Q: The target is the DNA-binding response regulator of a two-component system with CusS, from Nitrosomonas.

Target sequence: MNILIIEDNQDIASSIYDYLKTFGYTIDAARDGTTGLRLAVTNNYDAIILDLSLPDMDGVDLCRTLRQEAQKVMPVLMLTVRNSLENKLEGFNAGADDYLTKPFALQELAARVKALTKPL

Starting binder: MSEELAKRLFELILAGDAEGFLEVYDEFSKENDPEINRRFFRFARNQSSLSKEDKKELREFYEEYMRSKQ

Folding the sequences together gives this model.
Amino acid sequence: MNILIIEDNQDIASSIYDYLKTFGYTIDAARDGTTGLRLAVTNNYDAIILDLSLPDMDGVDLCRTLRQEAQKVMPVLMLTVRNSLENKLEGFNAGADDYLTKPFALQELAARVKALTKPL
Amino acid sequence: MSEELAKRLFELILAGDAEGFLEVYDEFSKENDPEINRRFFRFARNQSSLSKEDKKELREFYEEYMRSKQ
């Protein structure tokens, strides 16, 4: 199972990486939207963990581009700060498959990733 | 209760009410199995394109979930 983490905060990215690695995932990480989008377009990940607050672009726009322009369908779990319904609806309409608000428990993140990577 | 929230999710998906779904989903998802949560979310995302077969699958899933809570 190949997971892509798109997150500019190194402490958060490292925590997710270290925790998910214990489940046997192969993990790539990107620190900005440009790198993350390139990796997501050129590879076949089983899920993407996408922080919406990226230094170079809005994570919602990244997801929309992935769905509409690159036509990628792999699951996307959005990480978002405490939030309005408006922000959640934007992610939903852009093609997110789930979301998780910050701060989050790593156990909950892993459980949602496991659910997203299961065959339907 | 989880059963009450599940009924609301089911009705909101059938109504095509994405905003209502997301409001209820927050509370439901924290107290339920992530696999159940994913199935509800997937139906909700496809609500504008739910075929007759998709609606049958949604109802079967909902009824199975409700039976498991008795």

A: Every structure and binding effect here is computed, not measured.

Q: What do A18→M and P34→W do to the binder?

A: They are predicted to weaken binding. A18, in helix 2, touches the target's F92, and P34, in helix 3, meets its A111. The mutant has no reliable pose, perhaps because one or both sites lack room for the added bulk.

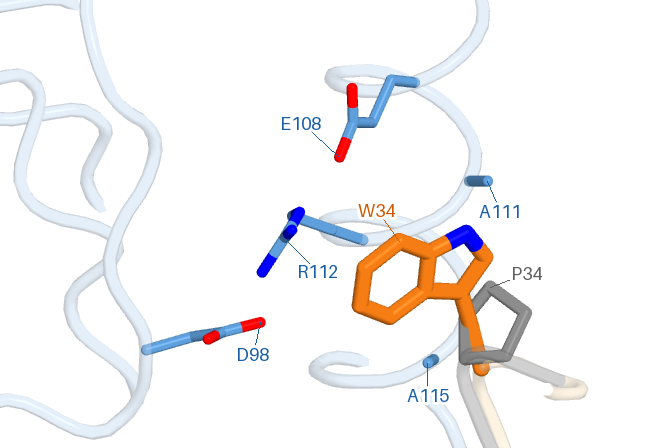
P34→W near target A111 and R112, with the old side chain gray, the new one orange and target residues blue. Dashes in these pictures mark polar contacts in a single prediction; the description keeps to bonds found in a majority of the models.

Q: What about R42→H with R45→K, in helix 3?

A: The modelled interaction gets stronger, making this mutant the template. H42 still touches the target's L120. K45 gives up target F92 and A96 but keeps the D97 salt bridge and a hydrogen bond to G95's backbone. Its positive charge remains near target R67, and the contacts don't explain the gain.

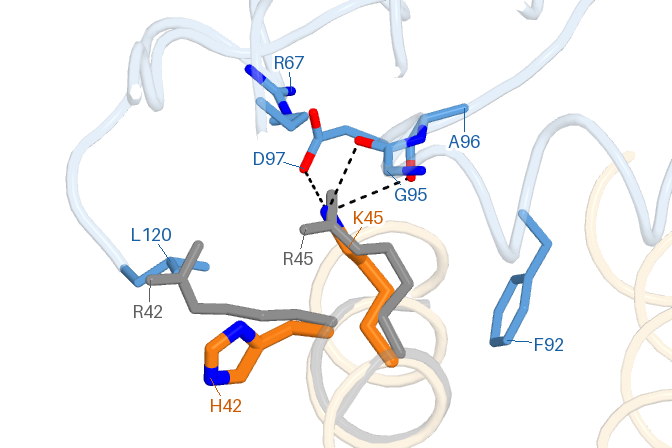
R45→K and R42→H with target G95, D97 and L120.

Q: And R38→K with H42→N?

A: Predicted binding weakens. R38, in helix 3, hydrogen-bonds to the target backbone at A115, L116 and K118. Lysine, with fewer donors, misses the L116 bond. Both edited positions also lose target L120, so either edit could be responsible.

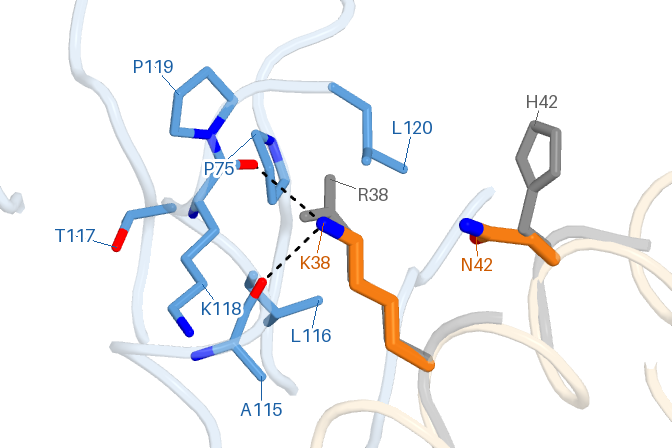
R38→K and H42→N beside target A115, L116, K118 and L120.

Q: How do E19→M and Y25→H fare in helix 2?

A: Predicted binding is about the same, so the template stays. Methionine lies against the target's L85 and L89, as glutamate does. The shorter H25 loses tyrosine's hydrogen bond to target D98 and its contact with Y99, a loss that is either cheap or offset by M19.

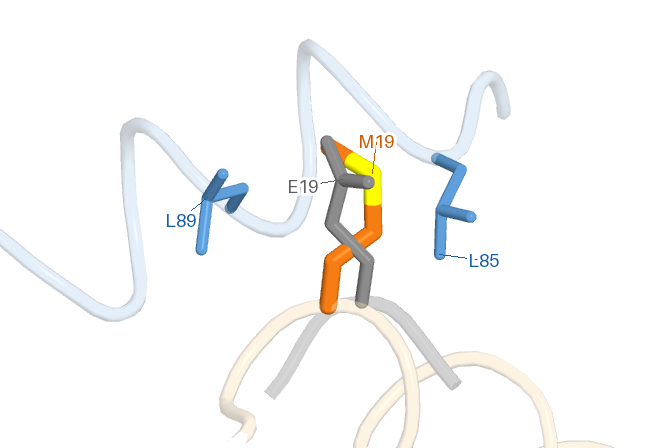
E19→M beside target L85 and L89.

Q: What happens with L22→R and E35→Q?

A: The modelled interaction gets much weaker, with no dependable pose. In the template, L22 nestles among the target's K88, L89, F92 and Y99, while E35, in helix 3, pairs with K118. Arginine would put a charge into a largely oily patch beside a lysine, and glutamine cannot form the salt bridge. Both may contribute.

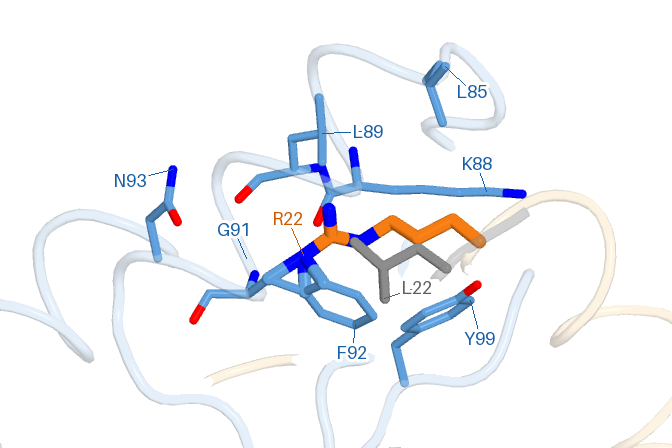
L22→R among target K88, L89, F92 and Y99.

Q: What about A44→F and K45→I, in helix 3?

A: Predicted binding hardly changes, and neither edit is kept. A44's contact with target F92 and K45's bonds to G95 and D97 disappear, with no lasting replacements. The binder adopts a different pose, so this says little about what the original arrangement tolerates.

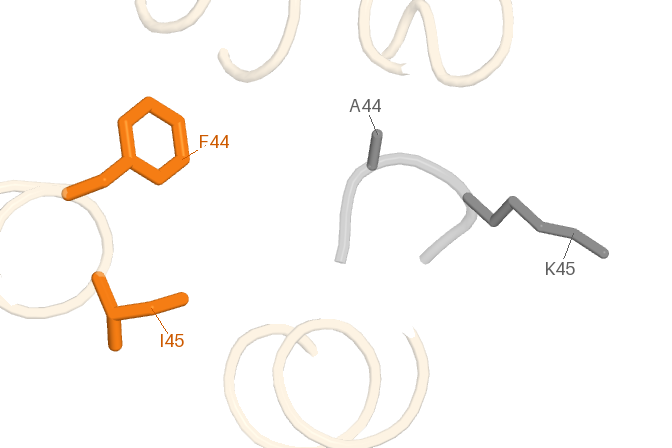
A44→F and K45→I, with the old binder laid onto the new pose and no target residue close enough to draw.

Q: And E19→V with S29→Y, in helix 2?

A: The modelled interaction is essentially unchanged, so the template stands. Tyrosine leans on and hydrogen-bonds to the target's R112, which serine only grazes in this template. The short valine, however, nearly loses target L85 and L89. The effects may cancel.

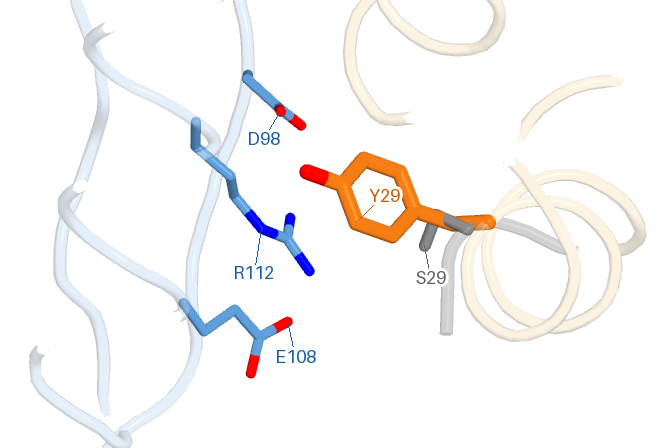
S29→Y near target R112.

Q: What comes of E19→K, D26→E, P34→A and E35→D together?

A: They are predicted to strengthen binding, and all enter the template. K19 trades target L89 for a salt bridge with E86, while still touching L85. E26 and D35 preserve the bridges to target K88 and K118, though position 26 leaves Y99, and A34 still meets A111. The new charge pair may help, but no edit is isolated.

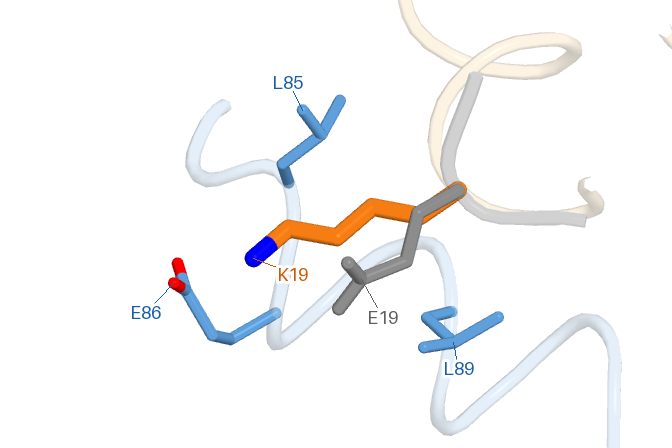
E19→K beside target L85, E86 and L89.

Q: How about A18→S, L22→F, S29→F and R38→E?

A: Predicted binding weakens sharply, and no pose is trustworthy. S18 adds polarity and F22 adds bulk near the target's F92, while F29 lacks serine's hydroxyl for bonding to R112. E38 would face backbone carbonyls with a negative charge, where arginine donates hydrogen bonds. Any of these could matter.

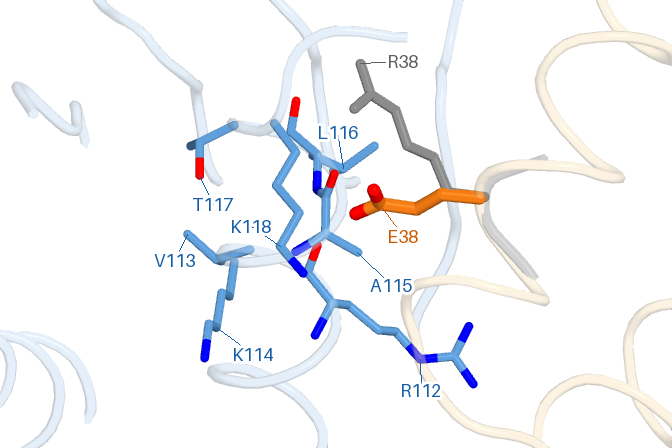
R38→E near target A115, L116 and K118, with the mutant laid onto the earlier pose.

Q: And E23→D, E26→N, R38→Y and K45→Y?

A: The modelled interaction becomes far weaker, and the pose changes. The shorter D23 loses the target's L85, and neutral N26 loses the K88 salt bridge. Both tyrosines settle against target L120, abandoning the bonds to A115, L116, K118, G95 and D97. Losing so many polar anchors plausibly explains the result.

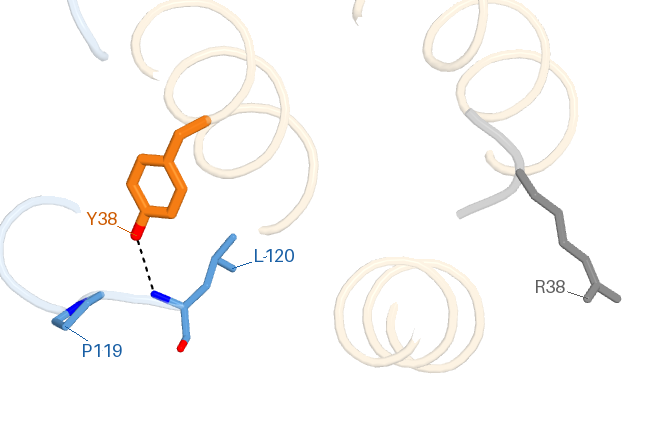
R38→Y near target P119 and L120, with the old binder laid onto the new pose.

Q: What do L12→A, in helix 1, and Q47→M, in a loop, do?

A: Binding is predicted to strengthen, so both are carried forward. Neither position holds a lasting contact with the target, before or after. The binder's K45 gains packing against target D97, but the contacts offer no clear explanation.

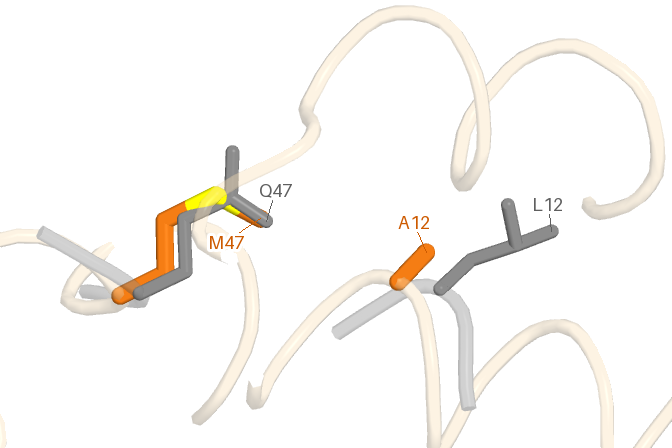
L12→A and Q47→M, with no target residue close enough to draw.

Q: What about K19→D and R38→I?

A: This pair is predicted to weaken binding greatly. D19 still touches the target's L85, and I38 keeps A115 and L116 while adding D98. The binder's D35 loses packing against target K118. These small shifts hardly explain the drop, though replacing two positive side chains near target E86 and the backbone carbonyls may be costly.

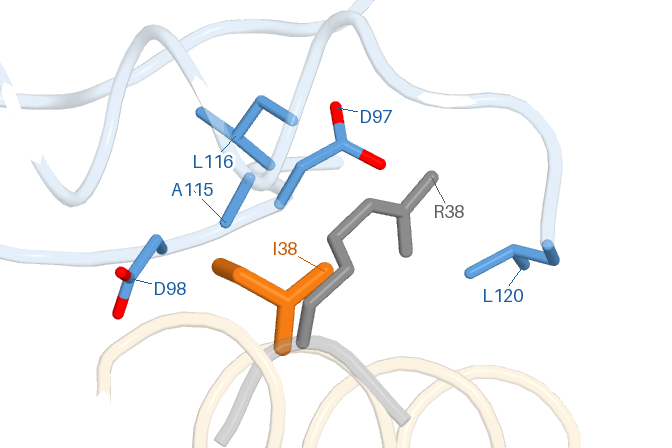
R38→I near target D98, A115 and L116.

Q: How does the mutant with M1→S and F41→W fare?

A: The modelled interaction gets stronger, and this becomes the template. Position 1 makes no lasting target contact. W41, in helix 3, covers the target's F92 and A96 through Y99, as phenylalanine does, and adds backbone hydrogen bonds with A96 and D97. The binder's Y25 and E26 also regain target Y99. Tryptophan, with its ring NH, is the likelier cause, though it isn't tested alone.

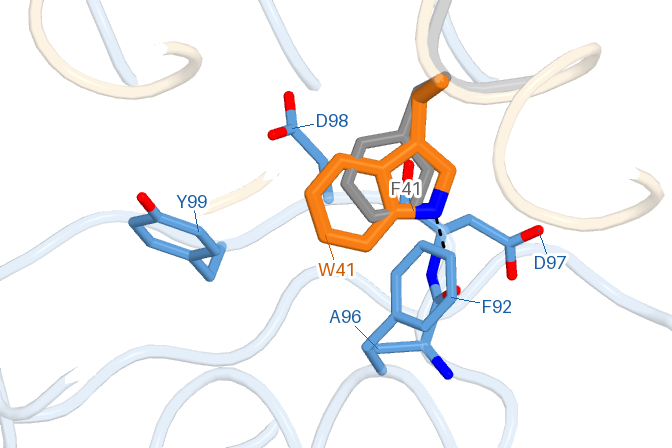
F41→W against target F92 and A96 through Y99.

Q: What if E26→D, A34→P, W41→F and K45→R restore those starting residues?

A: Predicted binding is much weaker. P34 still meets the target's A111, and the salt bridges to K88 and D97 survive. But D26 loses target Y99 and a hydrogen bond to T101, F41 lacks tryptophan's backbone bonds, and R45 drops the bond to G95. Together, these lost hydrogen bonds may account for it.

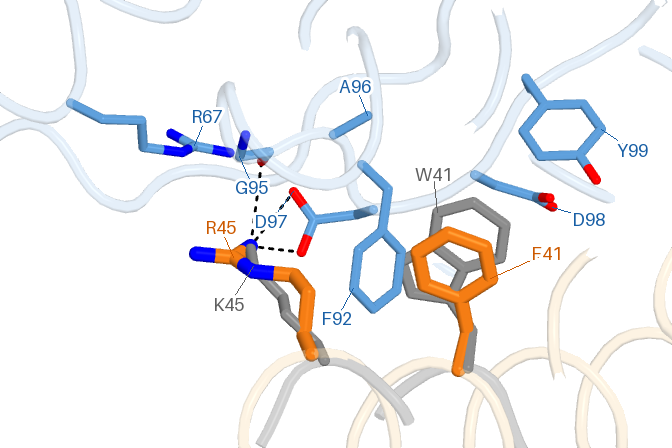
W41→F and K45→R near target G95, A96 and D97.

Q: And E26→M with K45→V?

A: They are predicted to weaken binding substantially. M26 rests against the target's K88 and Y99, and V45 against F92, but the salt bridges to K88 and D97 vanish, along with the hydrogen bonds to T101 and G95. In this pose, nonpolar contact seems a poor substitute.

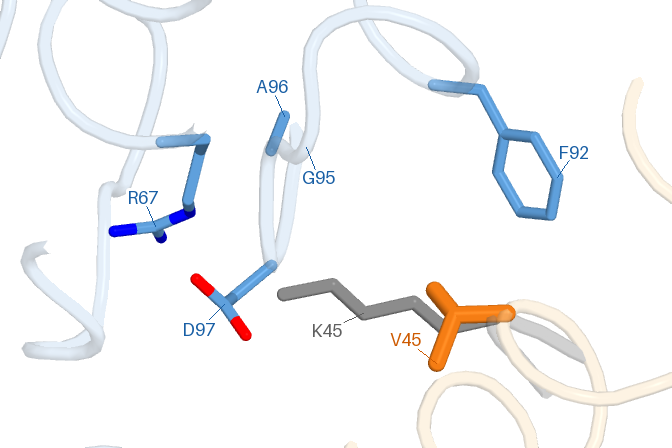
K45→V near target F92, G95 and D97.

Q: What happens with S29→E and W41→H?

A: The modelled interaction weakens greatly, leaving no credible pose. Glutamate could in principle pair with the target's R112, serine's hydrogen-bond partner, but would also lie near acidic D98 and E108. Histidine offers less surface than tryptophan to target F92 and Y99. Their effects can't be separated.

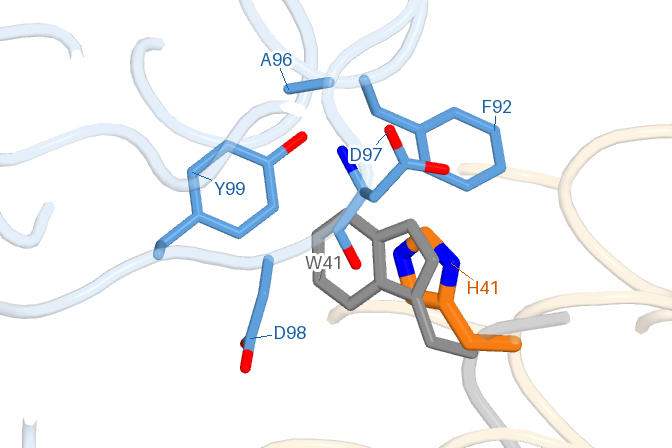
W41→H near target F92, A96, D97 and Y99.

Q: What about A44→R and K45→F?

A: Much weaker binding is predicted, again without a reliable pose. Arginine puts a long, charged side chain where alanine fits against the target's F92. Phenylalanine cannot reproduce lysine's bonds to target G95 and D97. Crowding and lost pairing are both plausible.

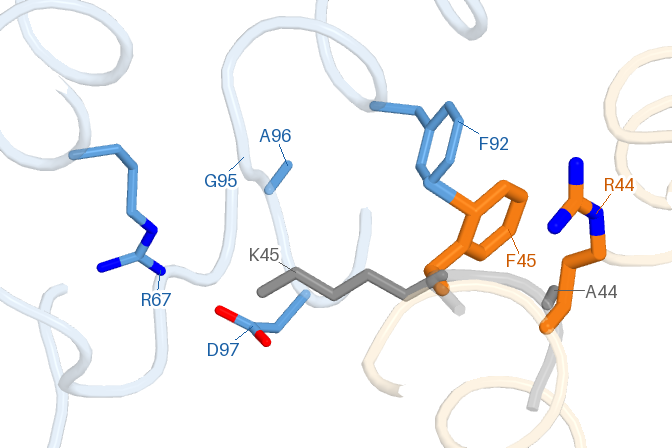
A44→R and K45→F near target F92, G95 and D97.

Q: Which design comes out best overall?

A: The template carrying M1→S, L12→A, E19→K, D26→E, P34→A, E35→D, F41→W, R42→H, R45→K and Q47→M. It is predicted to bind far more strongly than the start, with a confidently modelled interface.

Its sequence: SSEELAKRLFEAILAGDAKGFLEVYEEFSKENDADINRRFWHFAKNMSSLSKEDKKELREFYEEYMRSKQ

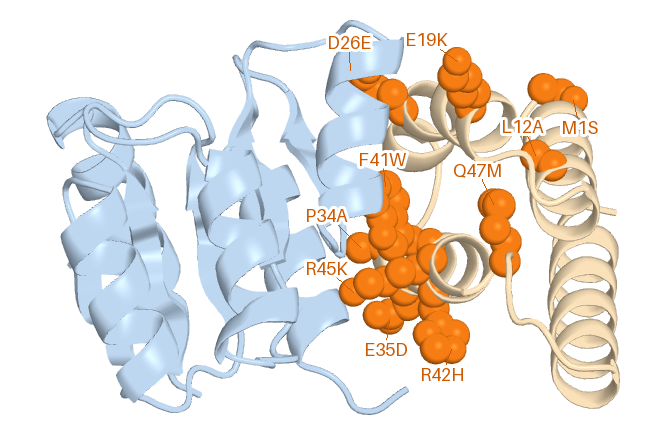
The final complex, with the target pale blue, the binder pale orange and side chains that differ from the start as orange spheres.

Q: So what does this target want from a binder?

A: The predictions favor a nonpolar core on helices 2 and 3: small A18 and A44, leucine at 22 and tryptophan at 41, all around the target's F92, with W41 also bonding to its backbone.

Around that core, they favor acids at binder positions 26 and 35 for target K88 and K118, lysine at 45 for G95 and D97, and arginine at 38 for the backbone at A115, L116 and K118. Positions 19, 25 and 29 appear more forgiving, and K19's bridge to target E86 is absent from the final model.

The changes to avoid, judging from mutants that always combine edits, are added charge at 22 or 44, extra bulk at 18 or 22, a smaller ring at 41, a neutral residue at 26 and any replacement of R38. Hydrophobic residues at 45 accompany either a changed pose or much weaker predicted binding.